# Reading a nanobody's interface with an acyl carrier protein

The starting design is a nanobody that rests its CDR2 loop against an acyl carrier protein from Streptomyces.

Target: MSAVQSTAREALTREAVTERLKQLLGELLEMEPSDLDDEVPLSAFGIDSMTSSVLVSGVEKWCGAQLESAGALGSLTLTEVADEVVALLRPLPERN

Starting nanobody: EVQLVESGGGLVQAGGSLRLSCVASGITIKNHLMAWYRQPPGNERDWVATIGSYMTVYADSVKGRFTVSRDNAKNTLYLQMNSLEPEDTATYYCWDEDNDIWGQGTLVTVSS

Backbone model:
């Protein structure tokens, strides 16, 4: 019941994913989510490949999806990461 | 002149492995949303996995057994299939979601 269902989860938006990423990143950096600039590269916050894996894992748990990171996300903004998450998860096939 | 061509399908025993290729021509697939789908005989086309620029997502039924990768120098998408089961028998298609282009498919038959 916890897995993301594509037809039931049409509320997954760039804004929702961005806010979730800010919550995860704020926890890692000990910053308020509202203080994180979602239009600067993650490397500006000192994000490396290990931290990228933590962010992807956090999104995976939140959405119930099977995500893998292809590499470090440091060159991306939070908005760009969110855009790819939305694109990858739309639409998901029915679970077997 | 724009096309995707899958290859690598064939007959394999349960528990075996295959690697499928999807070679693109007339377009460059770097950073495209690309997907693998499969159509079991007599059934609907099912999603298998989608790869973006930075992340990949898999269907629950193939998690841990299948891996998608992309070789930008060869303009080729791969599907590595391990621990194959008879239920994996299908025609496999690659899809460039950004351009809405499908390949012709390659048949995989997994025998028990």
């Amino acid at each position: 019941m916890s897995a993301v269902q594509s037809t039931a989860r049409e509320a997954l938006t760039r804004e929702a994913v961005t806010e979730r990423l800010k919550q995860l990143l704020g926890e890692l950096l000990e910053m308020e989510p509202s203080d994180l600039d979602d239009e600067v590269p993650l490397s500006a916050f000192g994000i490396d490949s290990m931290t990228s894996s933590v962010l992807v894992s956090g999104v995976e748990k939140w959405c119930g999806a099977q995500l893998e990171s292809a590499g470090a996300l440091g060159s991306l903004t939070l908005t760009e990461v969110a855009d790819e998450v939305v694109a990858l998860l739309r639409p998901l096939p029915e679970r077997n | 002149e724009v096309q995707l061509v899958e290859s690598g399908g064939g007959l394999v025993q349960a528990g075996g492995s295959l690697r499928l290729s999807c070679v693109a021509s007339g377009i460059t697939i770097k950073n495209h949303l690309m997907a693998w789908y499969r159509q079991p005989p007599g059934n609907e086309r099912d999603w298998v996995a989608t790869i973006g620029s930075y992340m990949t997502v898999y269907a629950d039924s193939v998690k841990g057994r299948f891996t998608v990768s992309r070789d930008n120098a060869k303009n080729t998408l791969y599907l590595q299939m391990n621990s194959l089961e008879p239920e994996d028998t299908a025609t496999y298609y690659c899809w460039d979601e950004d351009n809405d282009i499908w390949g012709q498919g390659t048949l995989v038959t997994v025998s028990s």

Numbering is sequential along each chain, not an antibody scheme. The structures, and every gain or loss in binding, are computer predictions rather than measurements.

The binder's Y54, T56 and Y58 pair backbone to backbone with the target's A70, E68 and Q66, like neighboring strands of a sheet. Beside them, a target helix offers E84 to the CDR2 backbone and its nonpolar A87, L88 and L89 to nearby side chains. Each candidate mutates the working design, the best so far, and is compared with it.

## CDR1 and the CDR2 turn

Q: Binder L33 rests on target A87 and L88, and Y54's side chain on target L73, L76 and E84. What happens to binding with L33F and Y54W?

A: Predicted binding decreases. F33 adds contact with target E84, and W54 keeps the tyrosine's partners, so the contacts do not explain the loss.

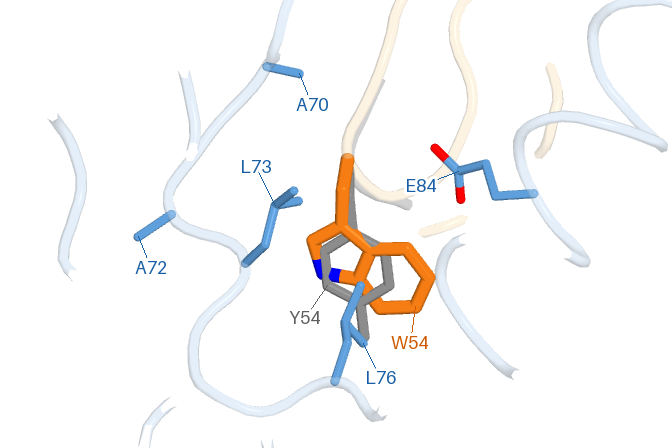
Y54W beside target A70, L73, L76 and E84, with the old side chain gray, the new one orange and target residues blue. Dashes in these pictures mark polar contacts in a single prediction; the text follows the consensus of the predictions, so the two can differ.

Q: Binder G52 only grazes target E84 and L88. Is G52S likely to gain or lose affinity?

A: It is likely to lose a great deal, and no reliable pose emerges. Serine may not fit here with these particular neighbors.

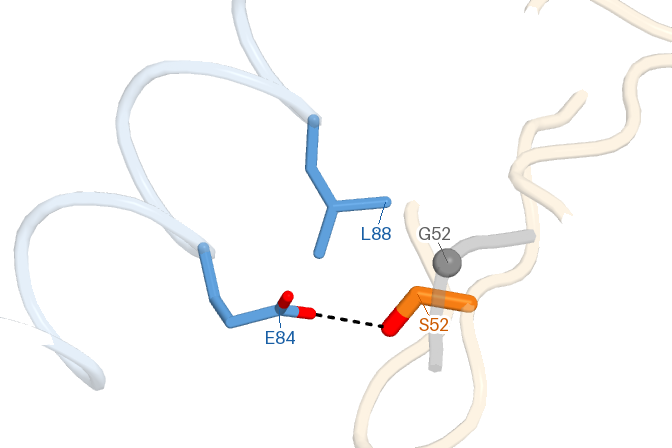
G52S beside target E84 and L88.

Q: Binder L33 covers target A87 and L88, while S53's backbone bonds to target E84. Does L33S with S53N gain or lose affinity?

A: It loses predicted affinity, and its placement is uncertain. Serine would cover less of the nonpolar helix than leucine, though neither mutation is isolated.

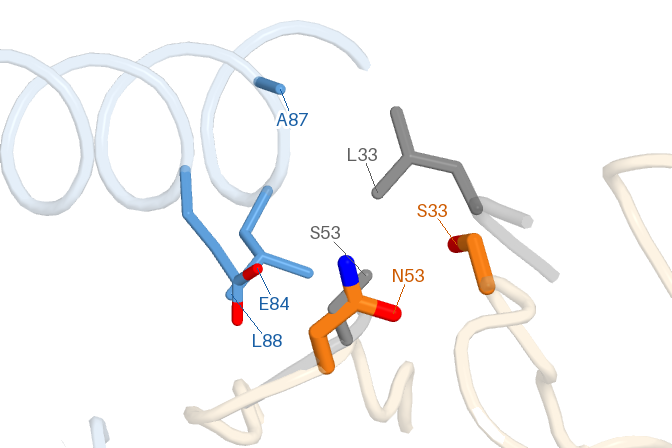
S53N and L33S near target E84, A87 and L88.

Q: Binder T28 and N99 have no lasting target contact, and S53 bonds to target E84. How does a candidate with T28D, S53N and N99G fare?

A: It fares about equally in the prediction. D28 and G99 still make no lasting contact, and N53 keeps the backbone bond. This tolerance of asparagine casts suspicion on L33S in the previous candidate.

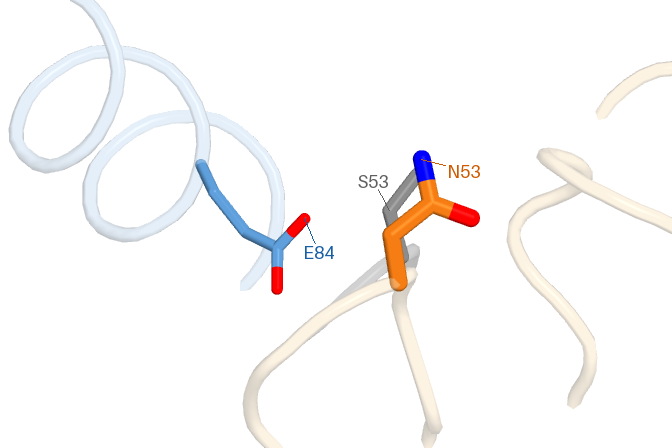
S53N beside target E84.

## CDR3 and the CDR2 turn

Q: Binder E97, in CDR3, brushes target R90. What happens to binding with E97L?

A: Predicted binding stays put. L97 just reaches target L92, while binder M55 slips off target E68. One marginal contact seems to replace another.

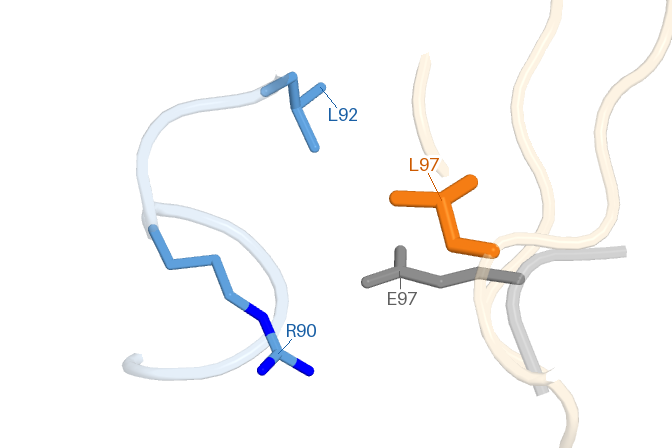
E97L near target R90 and L92.

Q: Binder S53 bonds to target E84, and E97 lies at the edge of target R90. Is S53K with E97L likely to gain or lose affinity?

A: Likely neither; affinity probably holds. K53 keeps the backbone bond, L97 settles on target L92, and binder M55 gains target S69. Binder L33 and Y54 lose target A87 and L73, respectively, perhaps offsetting this.

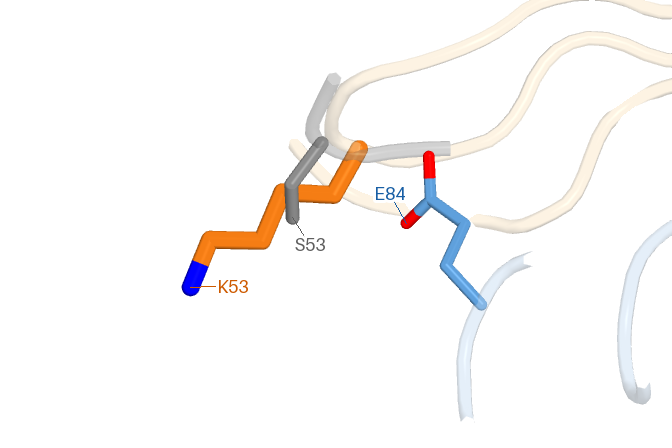
S53K beside target E84.

## The paired strand and the helix beside it

Q: Binder T56 pairs with the backbone of target E68. Does T56Y gain or lose affinity?

A: Neither; predicted affinity is conserved. Y56 retains the pairing and lies against target E68 and A70, while binder D60 and K63 gain polar contacts with target Q66 and E60. These extras apparently add little.

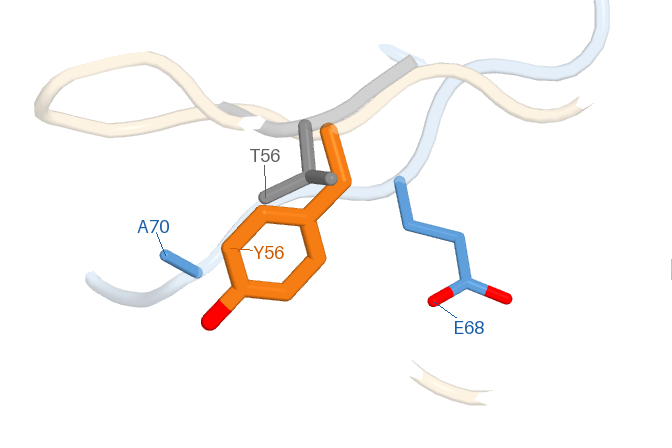
T56Y beside target E68 and A70.

Q: Binder G52 skims target E84 and L88, while Y54 and T56 pair with target A70 and E68. How does a candidate with G52V, Y54T and T56N fare?

A: It fares worse in the prediction, and binds in another pose. V52 meets target L12 and L89, T54 grazes target R20, K61 and W62, and N56 grazes R20. Lost backbone pairing at these positions may be the cost, but no single mutation can be blamed.

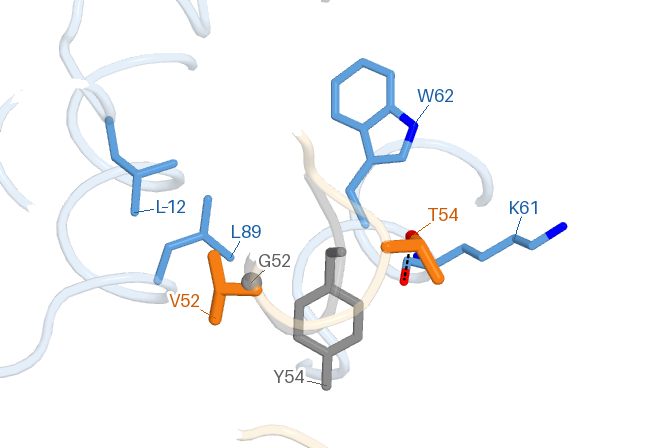
Y54T and G52V near target L12, K61, W62 and L89, with the old binder laid onto the new pose.

Q: Binder M55 nestles among target V56, E68, E84 and V85. What happens to binding with M55L?

A: Predicted binding stays put. L55 contacts target V56, E84 and L88 and keeps its backbone bond to E84, while binder Y54 gains one with target G71. Either nonpolar side chain seems to serve.

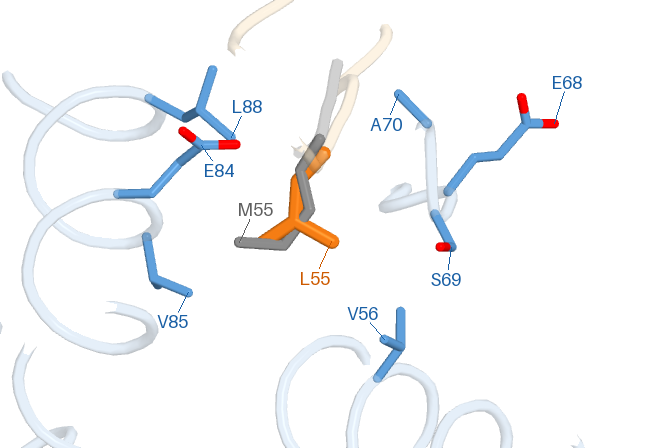
M55L among target V56, E68, E84, V85 and L88.

Q: Binder T56 meets target E68 backbone to backbone. Is T56P likely to gain or lose affinity?

A: A large loss is likely, with no dependable pose. Proline lacks a backbone NH and constrains the chain, so it probably breaks the pairing that threonine and tyrosine both support.

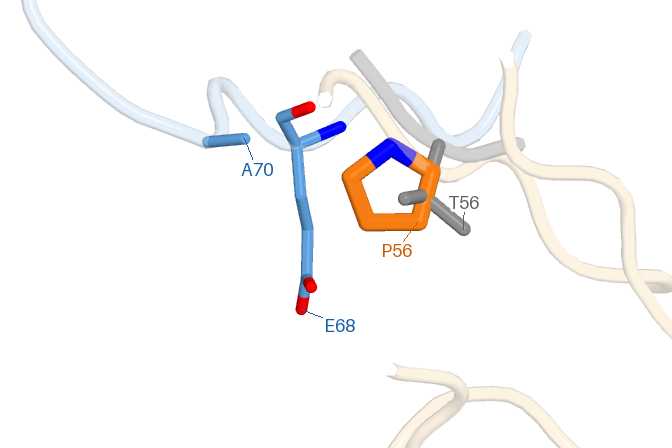
T56P near target E68 and A70, with the variant laid onto the earlier design's pose.

Q: Binder L33 leans on target A87 and L88. Does L33Y gain or lose affinity?

A: Neither; predicted affinity is conserved. Y33 keeps those partners and adds a hydrogen bond to target E84, while binder Y54 loses target L73. A ring evidently fits here, without clear benefit.

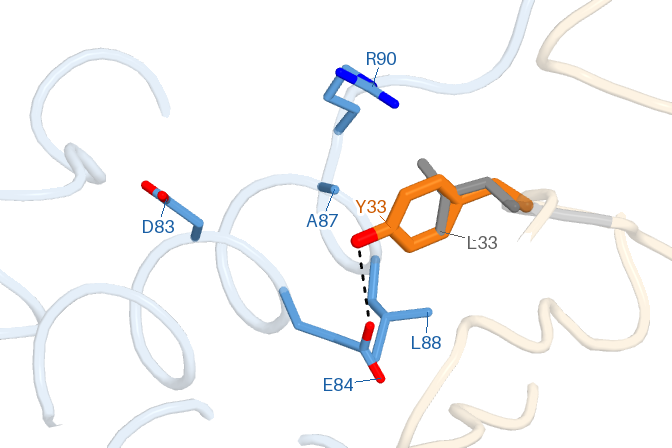
L33Y beside target E84, A87 and L88.

Q: Binder V57 sits against target L67, L88 and L89, and Y58 against target Q66 and E68. How does V57D with Y58W fare?

A: It fares better in the prediction and becomes the working design. D57 forms a salt bridge with target R9 and bonds to the backbone of target Q66, still touching L67. W58 preserves the tyrosine's hydrogen bonds. Binder D60 and K63 engage target Q66 and E60, while Y54 and M55 lose target L73 and E68. The aspartate's polar partners could explain the gain, but the mutations are not separated.

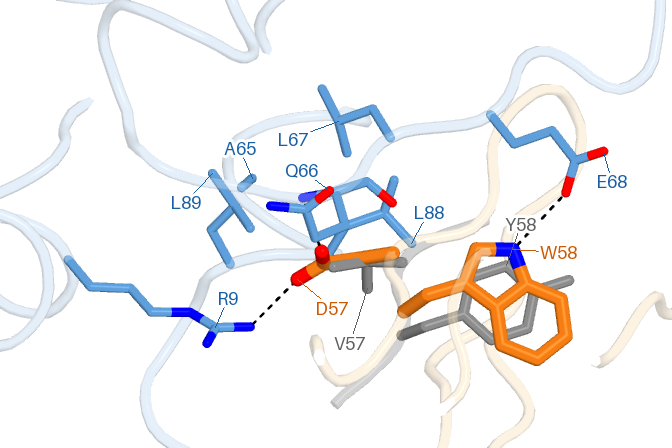
V57D and Y58W near target R9, Q66, L67 and E68.

Q: Binder Y54 pairs with target A70 and lies on target L76 and E84. What happens to binding with Y54R?

A: Predicted binding decreases sharply, and no trustworthy pose remains. Despite the acid nearby, a long, charged side chain may be a poor substitute for a ring against target L76.

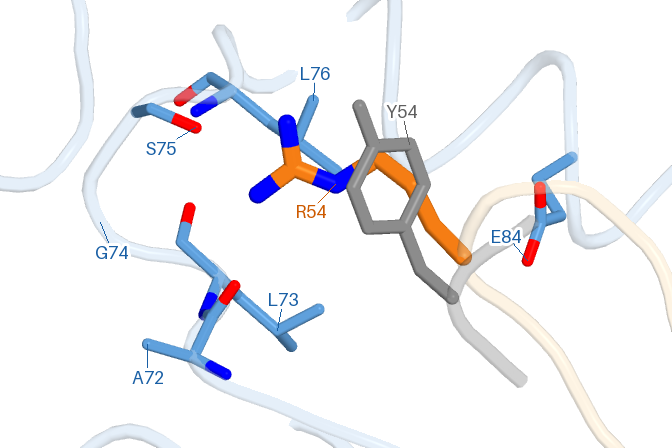
Y54R near target L73, L76 and E84, with the variant laid onto the earlier design's pose.

Q: Binder L33 touches target A87, G52 grazes target E84 and L88, and Y54 covers target L76. Are L33S, G52K and Y54L together likely to gain or lose affinity?

A: They are likely to lose heavily, and the pose is unresolved. Reduced helix cover, crowding by lysine and removal of the ring are all possible causes.

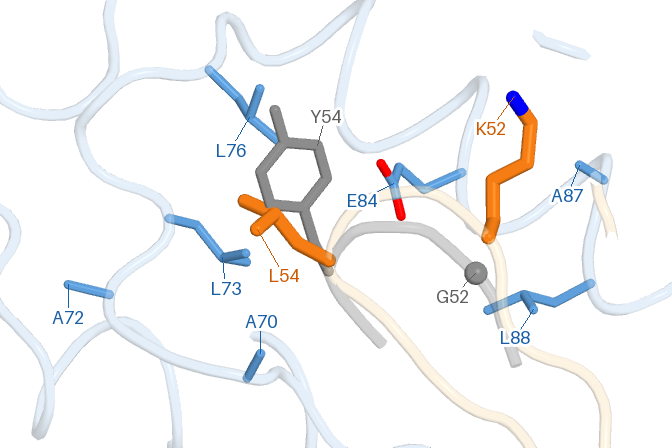
Y54L and G52K near target A70, L76, E84 and L88.

Q: Binder T50 rests on target L88, and D57 forms a salt bridge with target R9. Does T50F with D57T gain or lose affinity?

A: It loses much predicted affinity. F50 contacts target L92 instead of L88. T57 touches target L88 and L89 and keeps the bond to Q66, but the salt bridge disappears, as does binder W58's pairing with target Q66. The added nonpolar contact probably cannot repay those losses.

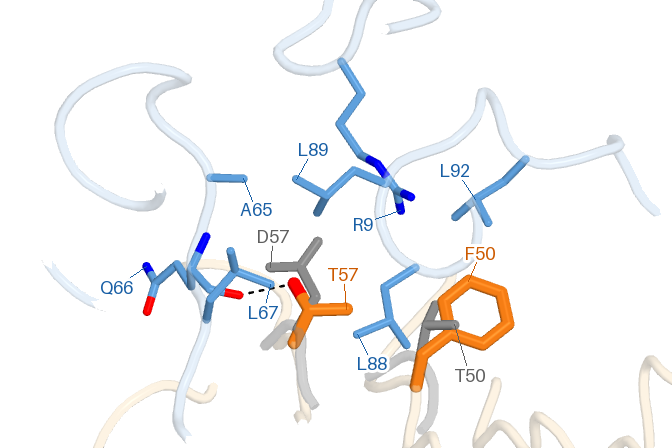
D57T and T50F near target R9, Q66, L88, L89 and L92.

## The target's tail and E84

Q: In the working design, binder E97 now forms a salt bridge with target R90. How does E97L fare here?

A: It fares better in the prediction and joins the working design. L97 lies on target L92, and binder Y37 bonds to the backbone of target P93, though binder K63 loses a bond to target Q66. Nonpolar contact with the tail seems worth more here than the salt bridge. The same mutation was neutral before V57D and Y58W, so context matters.

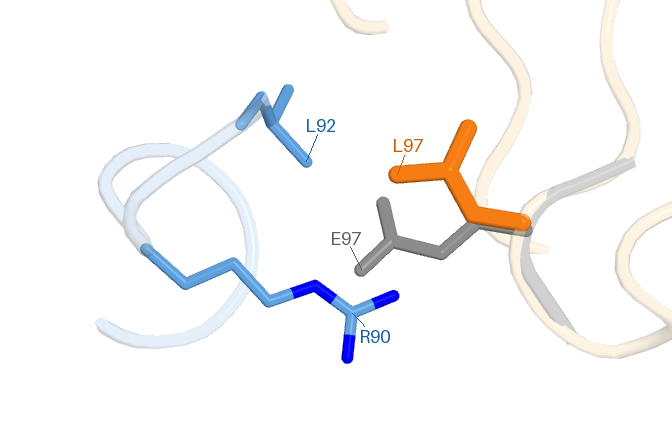
E97L beside target R90 and L92.

Q: Binder G52 skirts target E84 and L88, Y54 lies on target L76 and E84, and D98 has no lasting contact. What happens to binding with G52S, Y54H and D98N?

A: Predicted binding decreases steeply. With no convincing pose, there are no contacts to explain why.

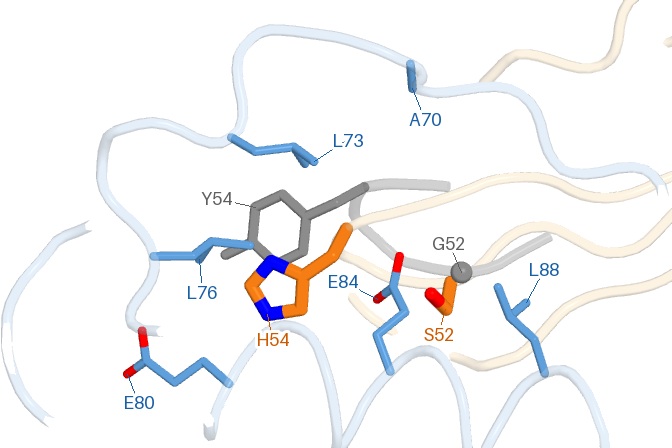
Y54H and G52S near target L76, E84 and L88, with the variant laid onto the earlier design's pose.

Q: Binder G52, S53 and Y54 all border target E84. Are G52S, S53K and Y54H together likely to gain or lose affinity?

A: They are likely to gain, and all are kept. S52 and H54 each hydrogen-bond to target E84 through their side chains. S52 also touches target L88, and H54 retains target A70 and L76. K53 only brushes E84, and binder M55 loses its backbone bond there while gaining target S69 and L88.

Surrounding the acid with side-chain donors may help. Yet G52S fared far worse alone, and also with Y54H and D98N, so the gain belongs to this combination.

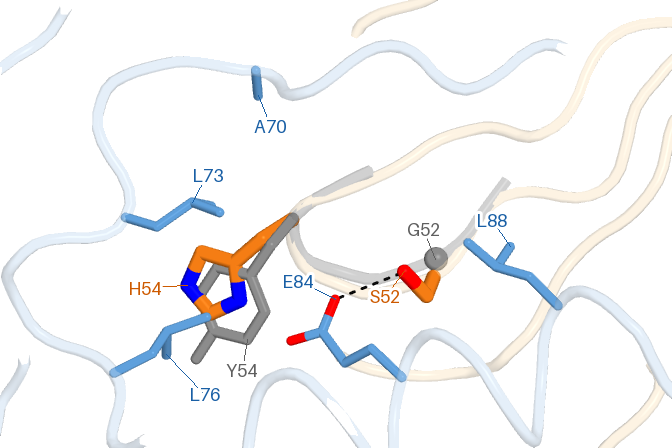
Y54H and G52S beside target A70, L76, E84 and L88.

## The whole interface

The best design carries G52S, S53K, Y54H, V57D, Y58W and E97L. It has a confidently modelled interface and is predicted to bind far better than the start.

Final nanobody: EVQLVESGGGLVQAGGSLRLSCVASGITIKNHLMAWYRQPPGNERDWVATISKHMTDWADSVKGRFTVSRDNAKNTLYLQMNSLEPEDTATYYCWDLDNDIWGQGTLVTVSS

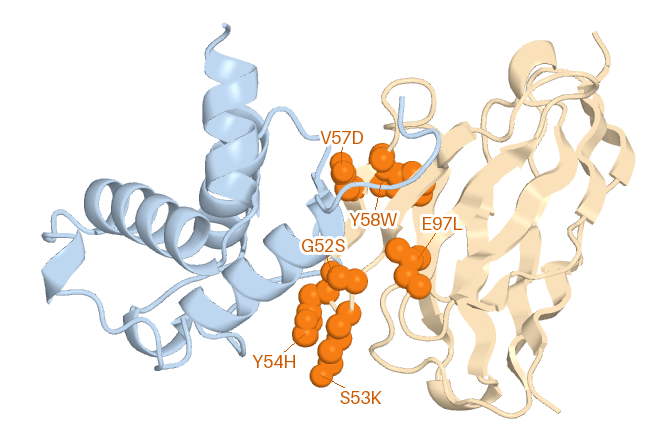
The final complex, with the target pale blue, the binder pale orange and side chains that differ from the start as orange spheres.

The predictions favor a CDR2 whose positions 54, 56 and 58 pair with the backbone of target A70, E68 and Q66. Around target E84, they favor serine at binder 52 and histidine at 54, but only as seen together with lysine at 53. Aspartate at 57, alongside tryptophan at 58, finds a target arginine: first R9, and R95 in the final design.

Nonpolar contact completes the interface. Leucine or tyrosine suits binder 33 and methionine or leucine suits 55, both against the target helix. Leucine at 97 joins binder T50 and W95 on target L92.

The predictions argue against proline at 56, arginine at 54 and serine at 52 on its own. Serine at 33, valine or lysine at 52, and T50F with D57T also appear only in poorer candidates, though their individual effects remain unresolved.